User: The target is a NifB/NifX family molybdenum-iron cluster-binding protein from unclassified Butyrivibrio.

Target sequence: MSYLIAVATSDGEIIDTHFGHADSFLILEVDEDGNYEEIEERDVRSACGGGEDCVRCSGSIMNDVAENLKDVDFVLCARSGPHAEEVLRRYGIAILDVIMPIDKAVPKIHKFRERYRTNVLI

Starting nanobody: QVQLVESGGGLVQAGGSLRLSCTASGRTSNIYAMAWFRQAPGKEREFLATVVLSDGSTYYMDSVKGRFTISRDKGKNTVYLQMDSLKPEDTAVYYCTAESIFDGGYDYWGQGTQVTVSS

Predicted starting complex, target first:
């Protein structure tokens, strides 16, 4: 089965955007072999109003973002925070903080996902 | 860094029950799954159960399936191992582990908690 990854990125190449500052997410579909395609760019309201320091984040907007992304298995962003982590986990979404190229991050996610799938089948 | 703190170990009679807990703290956003292992004296570490923190999926070693239950506190970094129908052969040090995707492949381990099952 394929799965979806949402990426907070400013250039479509590097995971570089804070979760609360993102006004869109690049959606990737990853197949069973770990190959992926970009399938859409999904617009969201930014949960945090300004600056690198997410001082004022709207909890209702954050829940709306998580609802918008509920079909997604993974969210990749430069930084998130414990509230976003808790909210997205309650929607079944793994939110992961990392700054790296998308094409390096996706294989690492796939390797971990395959490992747990294999352990279940053993 | 991630720190894991286990609790709930102790001495129990055969047939009894214990509940272990483990809480992760620090930079927990990269933790995908948490698991329990055990190691009896003179034996290699044995995987017992794992839970995926985001969706709650669980996986068990056959030897403990039906007797042990792993669970999570939804949305948080705390997991539990409920151990029922304990046998003397369950005597071991029980370890909580956490697996992070992007921390260079580093697996985090707790200090372990002793479980002793007397006959």
């Amino acid at each position: 089965m394929s799965y979806l990854i949402a990426v907070a990125t400013s250039d479509g190449e590097i995971i570089d955007t804070h979760f609360g500052h993102a006004d869109s997410f690049l959606i990737l579909e990853v197949d069973e072999d770990g190959n992926y395609e970009e399938i859409e760019e999904r617009d969201v309201r930014s949960a945090c109003g300004g600056g690198e320091d997410c001082v004022r984040c709207s909890g209702s907007i954050m829940n709306d973002v998580a609802e918008n992304l509920k079909d997604v298995d993974f969210v990749l962003c430069a930084r998130s925070g414990p509230h976003a982590e808790e909210v997205l986990r309650r929607y079944g979404i793994a939110i992961l903080d990392v700054i790296m190229p998308i094409d390096k991050a996706v294989p690492k996610i796939h390797k971990f996902r395959e490992r747990y799938r294999t352990n279940v089948l053993i | 860094q991630v720190q894991l703190v286990e609790s709930g170990g102790g001495l129990v009679q055969a047939g009894g029950s214990l509940r272990l807990s483990c809480t992760a703290s620090g930079r927990t956003s990269n933790i995908y799954a948490m698991a329990w292992f055990r190691q009896a004296p003179g034996k290699e570490r044995e995987f017992l159960a794992t839970v995926v923190l985001s969706d709650g999926s669980t996986y068990y070693m056959d030897s403990v399936k039906g007797r042990f239950t792993i669970s999570r506190d939804k949305g948080k970094n705390t997991v539990y191992l409920q151990m029922d129908s304990l046998k003397p052969e369950d005597t071991a040090v029980y370890y909580c582990t956490a697996e992070s995707i992007f921390d260079g492949g580093y697996d985090y381990w707790g200090q372990g908690t002793q479980v002793t099952v007397s006959s």

Advisor: None of these binders has been made or tested, so all structures and outcomes are predictions.

User: Numbering sequentially along each chain, what does p.Tyr32Phe + p.Phe102Tyr do to the nanobody?

Advisor: Computed binding goes down sharply, so the start remains the running best. In the binder, Tyr32 of CDR1 originally rests against target Phe74, Ala94 and Tyr116, while Phe102 of CDR3 sits among target Leu76, Leu96, Val98, Met100 and Ile109. A hydroxyl may be costly in that greasy pocket, but the variant has no reliable pose and either mutation could be responsible.

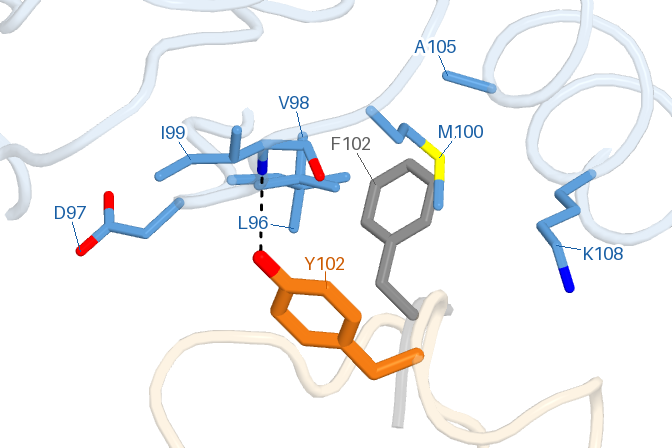
Binder p.Phe102Tyr, old side chain gray and new orange, with target Leu96, Val98 and Met100 in blue. Each close-up shows one of several predicted models, with close polar atoms joined by dashes; the discussion ignores those that don't recur across predictions.

User: What about p.Asn30Arg + p.Ile31Tyr + p.Ser100Gly?

Advisor: It is less likely to bind, by the model. Binder Asn30 starts out hydrogen-bonded to the backbone of target Asp97, and the Ile31 backbone to target Arg89, while Ser100 only grazes target Phe112. The new contacts are uncertain, though bulkier residues could disturb CDR1 and glycine could loosen CDR3.

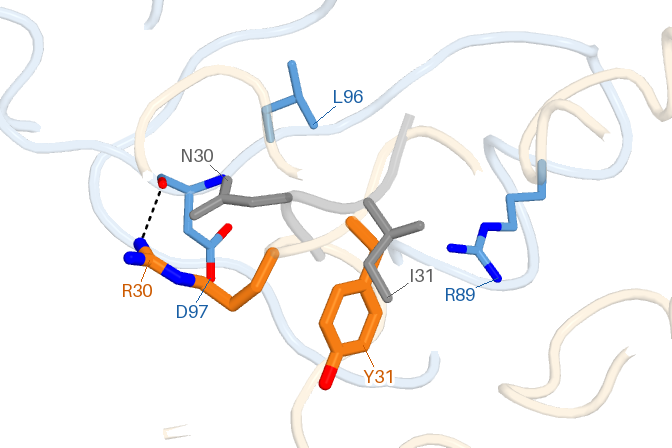
Binder p.Asn30Arg + p.Ile31Tyr beside target Arg89, Leu96 and Asp97.

User: And p.Ile31Val + p.Ser54Gly + p.Ile101Val?

Advisor: This is a predicted loss. In the running best, Ser54 of CDR2 lies against target Ile93 and Ala94, and Ile101 against target Leu96, Lys108, Ile109 and Phe112. All three mutations trim side chains, which may leave gaps, although there is no dependable structure to confirm it.

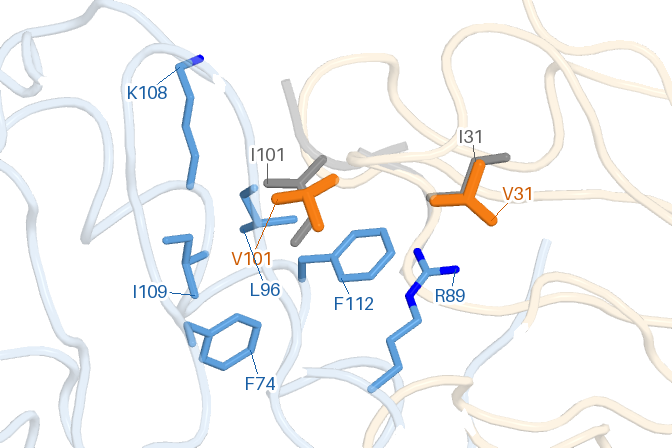
Binder p.Ile31Val + p.Ile101Val with target Arg89, Leu96, Ile109 and Phe112.

User: How does p.Tyr59Glu + p.Ser100Leu + p.Phe102Gly fare?

Advisor: It is far inferior by the score and cannot be placed confidently. The binder gives up the Tyr59 ring against target Tyr116 and the Phe102 ring in the hydrophobic pocket. Leucine at the peripheral position 100 apparently cannot compensate.

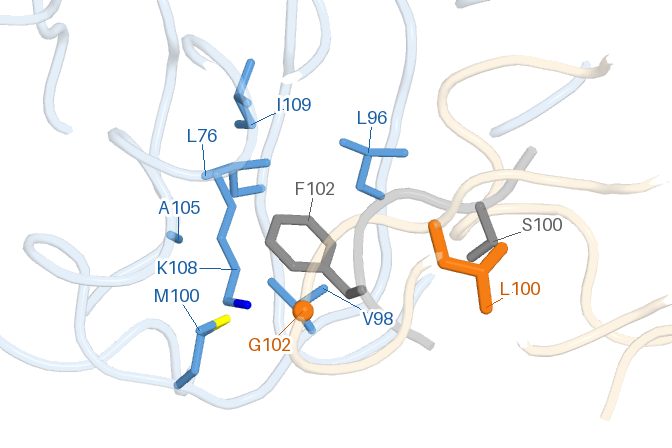
Binder p.Ser100Leu + p.Phe102Gly with target Leu76, Leu96, Val98 and Ile109.

User: What happens with p.Val52Tyr + p.Ser54Met?

Advisor: Computed binding goes up greatly, and this becomes the running best. Binder Val52 has no consistent partner, whereas Tyr52 reaches target Phe112, Tyr116 and Val120 and hydrogen-bonds to Asn119. Met54 keeps serine's contacts with target Ile93 and Ala94 and adds Arg89 and Gly92.

The binder also shifts. Its Asn30 and Tyr32 now touch target Leu96, and Tyr32 hydrogen-bonds to the backbone of target Ile95, while its Thr28 and Ser29 lose hydrogen bonds to target Glu85, Arg89 and Asp97. Covering more nonpolar surface plausibly outweighs those bonds, though neither mutation can be credited alone.

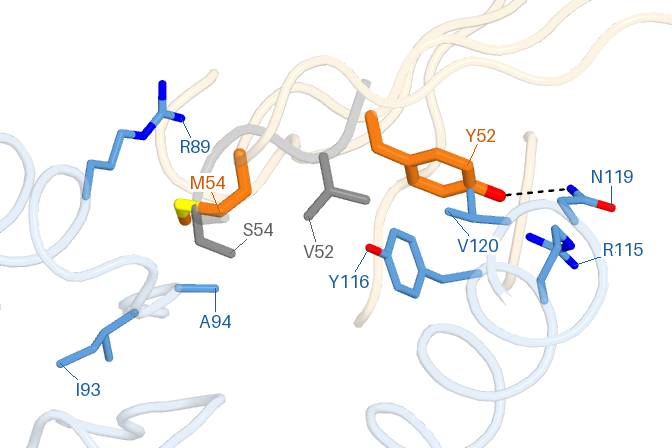
Binder p.Val52Tyr + p.Ser54Met with target Ile93, Ala94, Tyr116, Asn119 and Val120.

User: From there, what does p.Ile31Tyr + p.Ala33Ser + p.Met54Ser do?

Advisor: It brings a large predicted loss, with no trustworthy pose. Beforehand, binder Ile31 just brushes target Arg89, Ala33 meets target Phe112, and Met54 covers target Gly92 through Ala94. The two serines may make poor partners for that largely nonpolar surface, and the bulky tyrosine could also contribute.

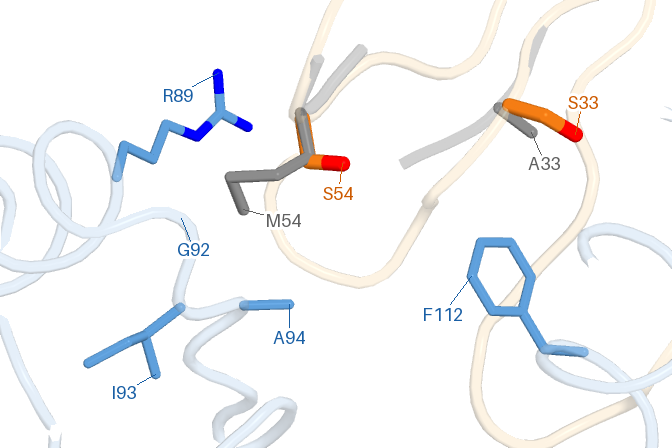
Binder p.Ala33Ser + p.Met54Ser, laid onto the earlier design's pose, with target Gly92, Ile93, Ala94 and Phe112.

User: What about p.Arg27Lys + p.Phe102Met + p.Gly105Asp?

Advisor: This variant is more likely to bind, by the model, and all three mutations join the running best. Binder Gly105 only skims target Arg115, but Asp105 forms a salt bridge with target Lys111. Flexible, nonpolar Met102 retains phenylalanine's contacts with target Leu96, Val98, Met100, Lys108 and Ile109, though not Ala105. Neither residue at binder position 27 steadily engages the target. The new charge pair is a plausible cause, but its effect is not isolated.

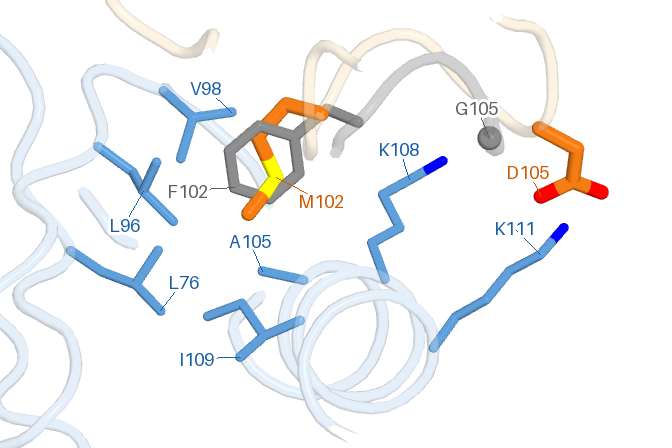
Binder p.Phe102Met + p.Gly105Asp with target Leu96, Val98, Ile109 and Lys111.

User: How does p.Tyr32Trp + p.Asp55Glu compare with that?

Advisor: By the score, it is far inferior. Binder Trp32 keeps tyrosine's contacts, including the bond to the target Ile95 backbone, and adds target Phe74 and Ile109. Glu55, like Asp55, touches and hydrogen-bonds to target Tyr116. However, binder Ala33 leaves target Phe112, and the Asp105 salt bridge disappears. The larger side chains may be accommodated at the expense of other contacts.

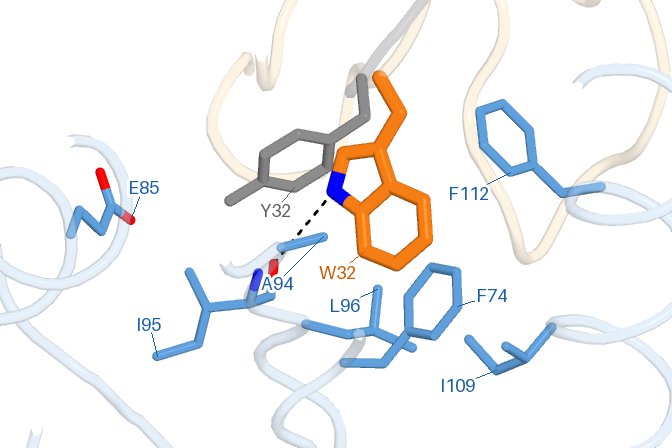
Binder p.Tyr32Trp among target Phe74, Ile95, Leu96, Ile109 and Phe112.

User: And p.Leu53Glu + p.Met54His + p.Ser57Met, all in CDR2?

Advisor: Computed binding drops steeply. Binder Glu53 loses leucine's faint contact with target Arg89. Met54 in the running best touches target Gly92, Ala94, Phe112 and Tyr116, and His54 keeps all but Gly92. Met57 meets target Val120 as serine does, while binder Ala33 parts from target Phe112. These modest changes do not readily explain so large a loss.

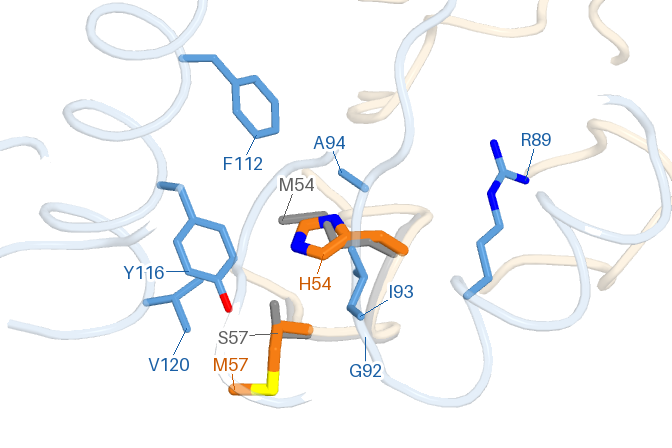
Binder p.Met54His + p.Ser57Met with target Gly92, Ala94, Phe112, Tyr116 and Val120.

User: What comes of p.Asn30Val + p.Tyr59Ser + p.Met102Ile?

Advisor: A large predicted loss follows, and the placement becomes uncertain. Valine cannot make a side-chain hydrogen bond to the target Asp97 backbone as binder Asn30 can, and serine may fall short of target Asn119, which Tyr59 touches. Branched isoleucine might also fit the pocket at target Val98 less easily than methionine.

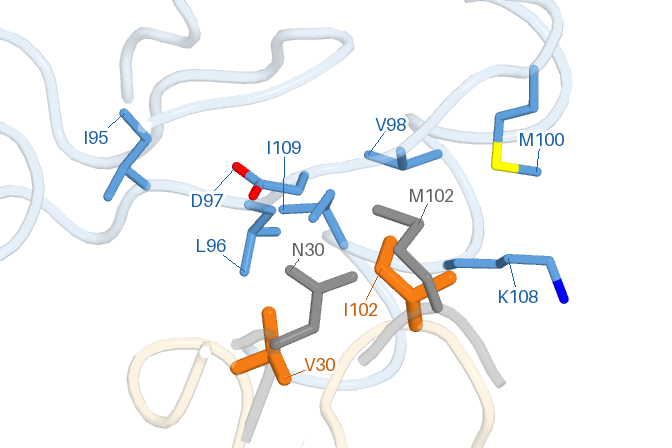
Binder p.Asn30Val + p.Met102Ile with target Leu96, Asp97, Val98 and Met100.

User: What about p.Leu53Asp + p.Ile101Gln?

Advisor: The model finds it much less likely to bind and offers no reliable pose. Binder Leu53 hardly reaches target Arg89, but Ile101 nestles among target Phe74, Leu96, Ile109 and Phe112. Burying a polar amide there is probably unfavorable, although the aspartate may share the blame.

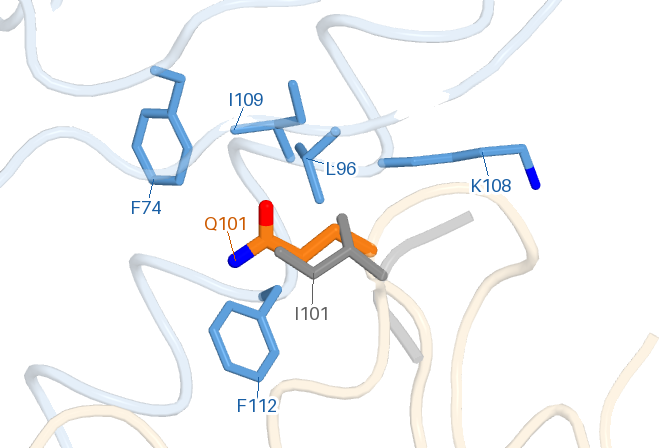
Binder p.Ile101Gln among target Phe74, Leu96, Ile109 and Phe112.

User: How does p.Tyr52Leu + p.Ser57Ala do?

Advisor: Computed binding goes far down. Binder Leu52 retains target Tyr116 but loses tyrosine's contacts with Phe112 and Val120 and its bond to Asn119. Ala57 also lets go of target Val120. Binder Ala33 and Glu99 gain interactions with target Tyr116, but Met54 loses its contact and Asp55 its hydrogen bond there, and Tyr32 packs less against target Ile95. This suggests that tyrosine's reach and hydroxyl help seat CDR2 on the target helix.

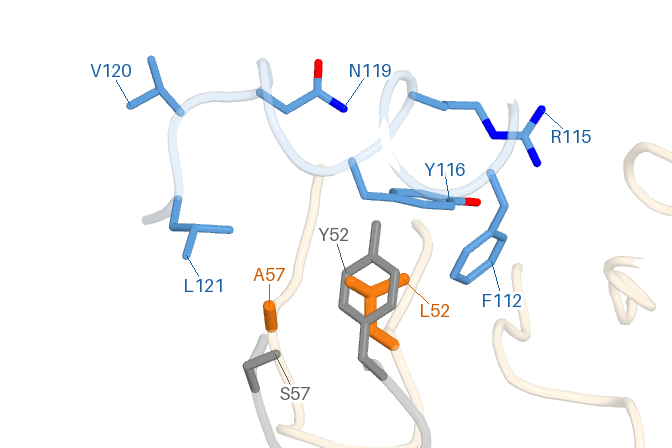
Binder p.Tyr52Leu + p.Ser57Ala with target Phe112, Tyr116, Asn119 and Val120.

User: And p.Ser57Met + p.Ile101Trp + p.Met102Gln?

Advisor: The predicted loss is large, leaving the new contacts unclear. In the running best, Ser57 touches target Val120, while Ile101 and Met102 share the hydrophobic surface around target Leu96 and Ile109. Tryptophan may be too bulky there and glutamine too polar.

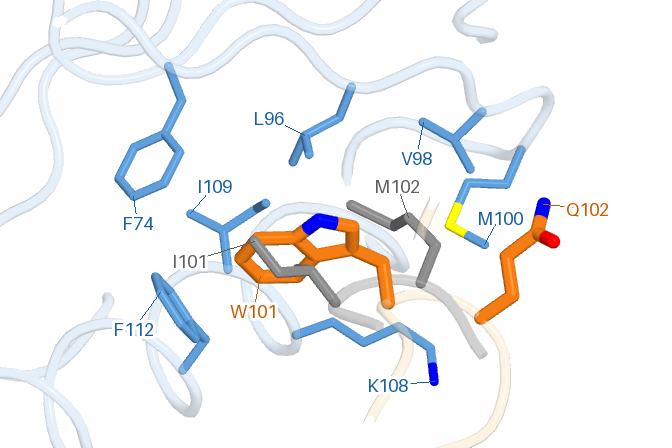
Binder p.Ile101Trp + p.Met102Gln with target Phe74, Leu96, Val98 and Ile109.

User: What does p.Tyr32Trp + p.Met54Ser + p.Met102Phe give?

Advisor: It gives a variant far inferior by the score, with no settled pose. Phenylalanine occupies binder position 102 in earlier running bests, so suspicion falls more on the other mutations. Trp32 may crowd the area around target Leu96, and Ser54 probably cannot span target Gly92 to Tyr116 as methionine does.

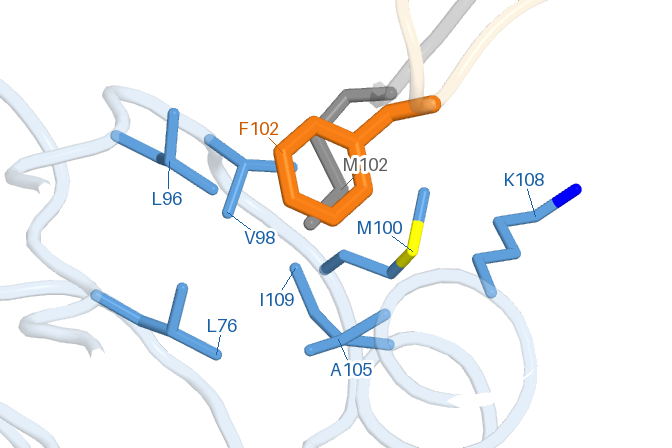
Binder p.Met102Phe among target Leu76, Leu96, Val98 and Met100.

User: What about p.Tyr52Gly + p.Glu99Thr + p.Ile101Val?

Advisor: It is much less likely to bind, by the model, and its position is unresolved. The binder loses the Tyr52 ring against the target helix and the Glu99 charge that pairs with target Arg115, and Ile101 is shortened beside target Phe74 and Leu96. Any of these could matter.

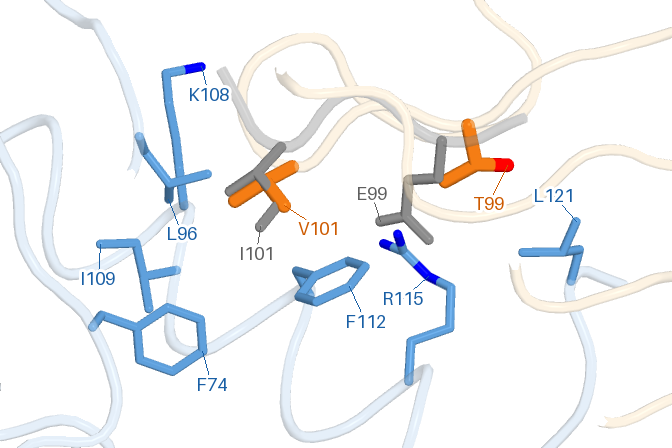
Binder p.Glu99Thr + p.Ile101Val with target Phe74, Leu96, Phe112 and Arg115.

User: Which design is best overall, and what does this target want?

Advisor: The best carries p.Arg27Lys + p.Val52Tyr + p.Ser54Met + p.Phe102Met + p.Gly105Asp, a large predicted gain over the start, with a confidently modelled interface.

Final sequence: QVQLVESGGGLVQAGGSLRLSCTASGKTSNIYAMAWFRQAPGKEREFLATVYLMDGSTYYMDSVKGRFTISRDKGKNTVYLQMDSLKPEDTAVYYCTAESIMDGDYDYWGQGTQVTVSS

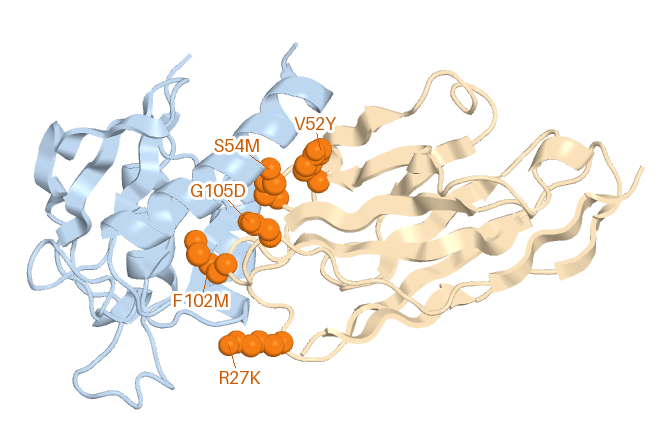
The whole final complex, target pale blue and binder pale orange, with side chains that differ from the start as orange spheres.

The predictions favor covering the nonpolar surface between the target's Ala94 to Val98 strand and its helix bearing Ile109, Phe112 and Tyr116. In the binder's CDR3, that means isoleucine at 101 and methionine or phenylalanine at 102. In CDR2, they favor tyrosine at 52, for its ring and its bond to target Asn119, and a long, flexible methionine at 54.

Around this core, the favored binder has Asn30 and Tyr32 bonding to the target strand's backbone, a small Ala33 against target Phe112, and Asp55 bonding to target Tyr116. Its acidic Glu99 and Asp105 pair with target Arg115 and Lys111.

Because every variant combines mutations, preferences at single positions remain inferences. With that limit, the predictions argue against shrinking binder residues 52, 54 or 101, putting polar groups at 101 or 102, and introducing tryptophan at 32 or 101.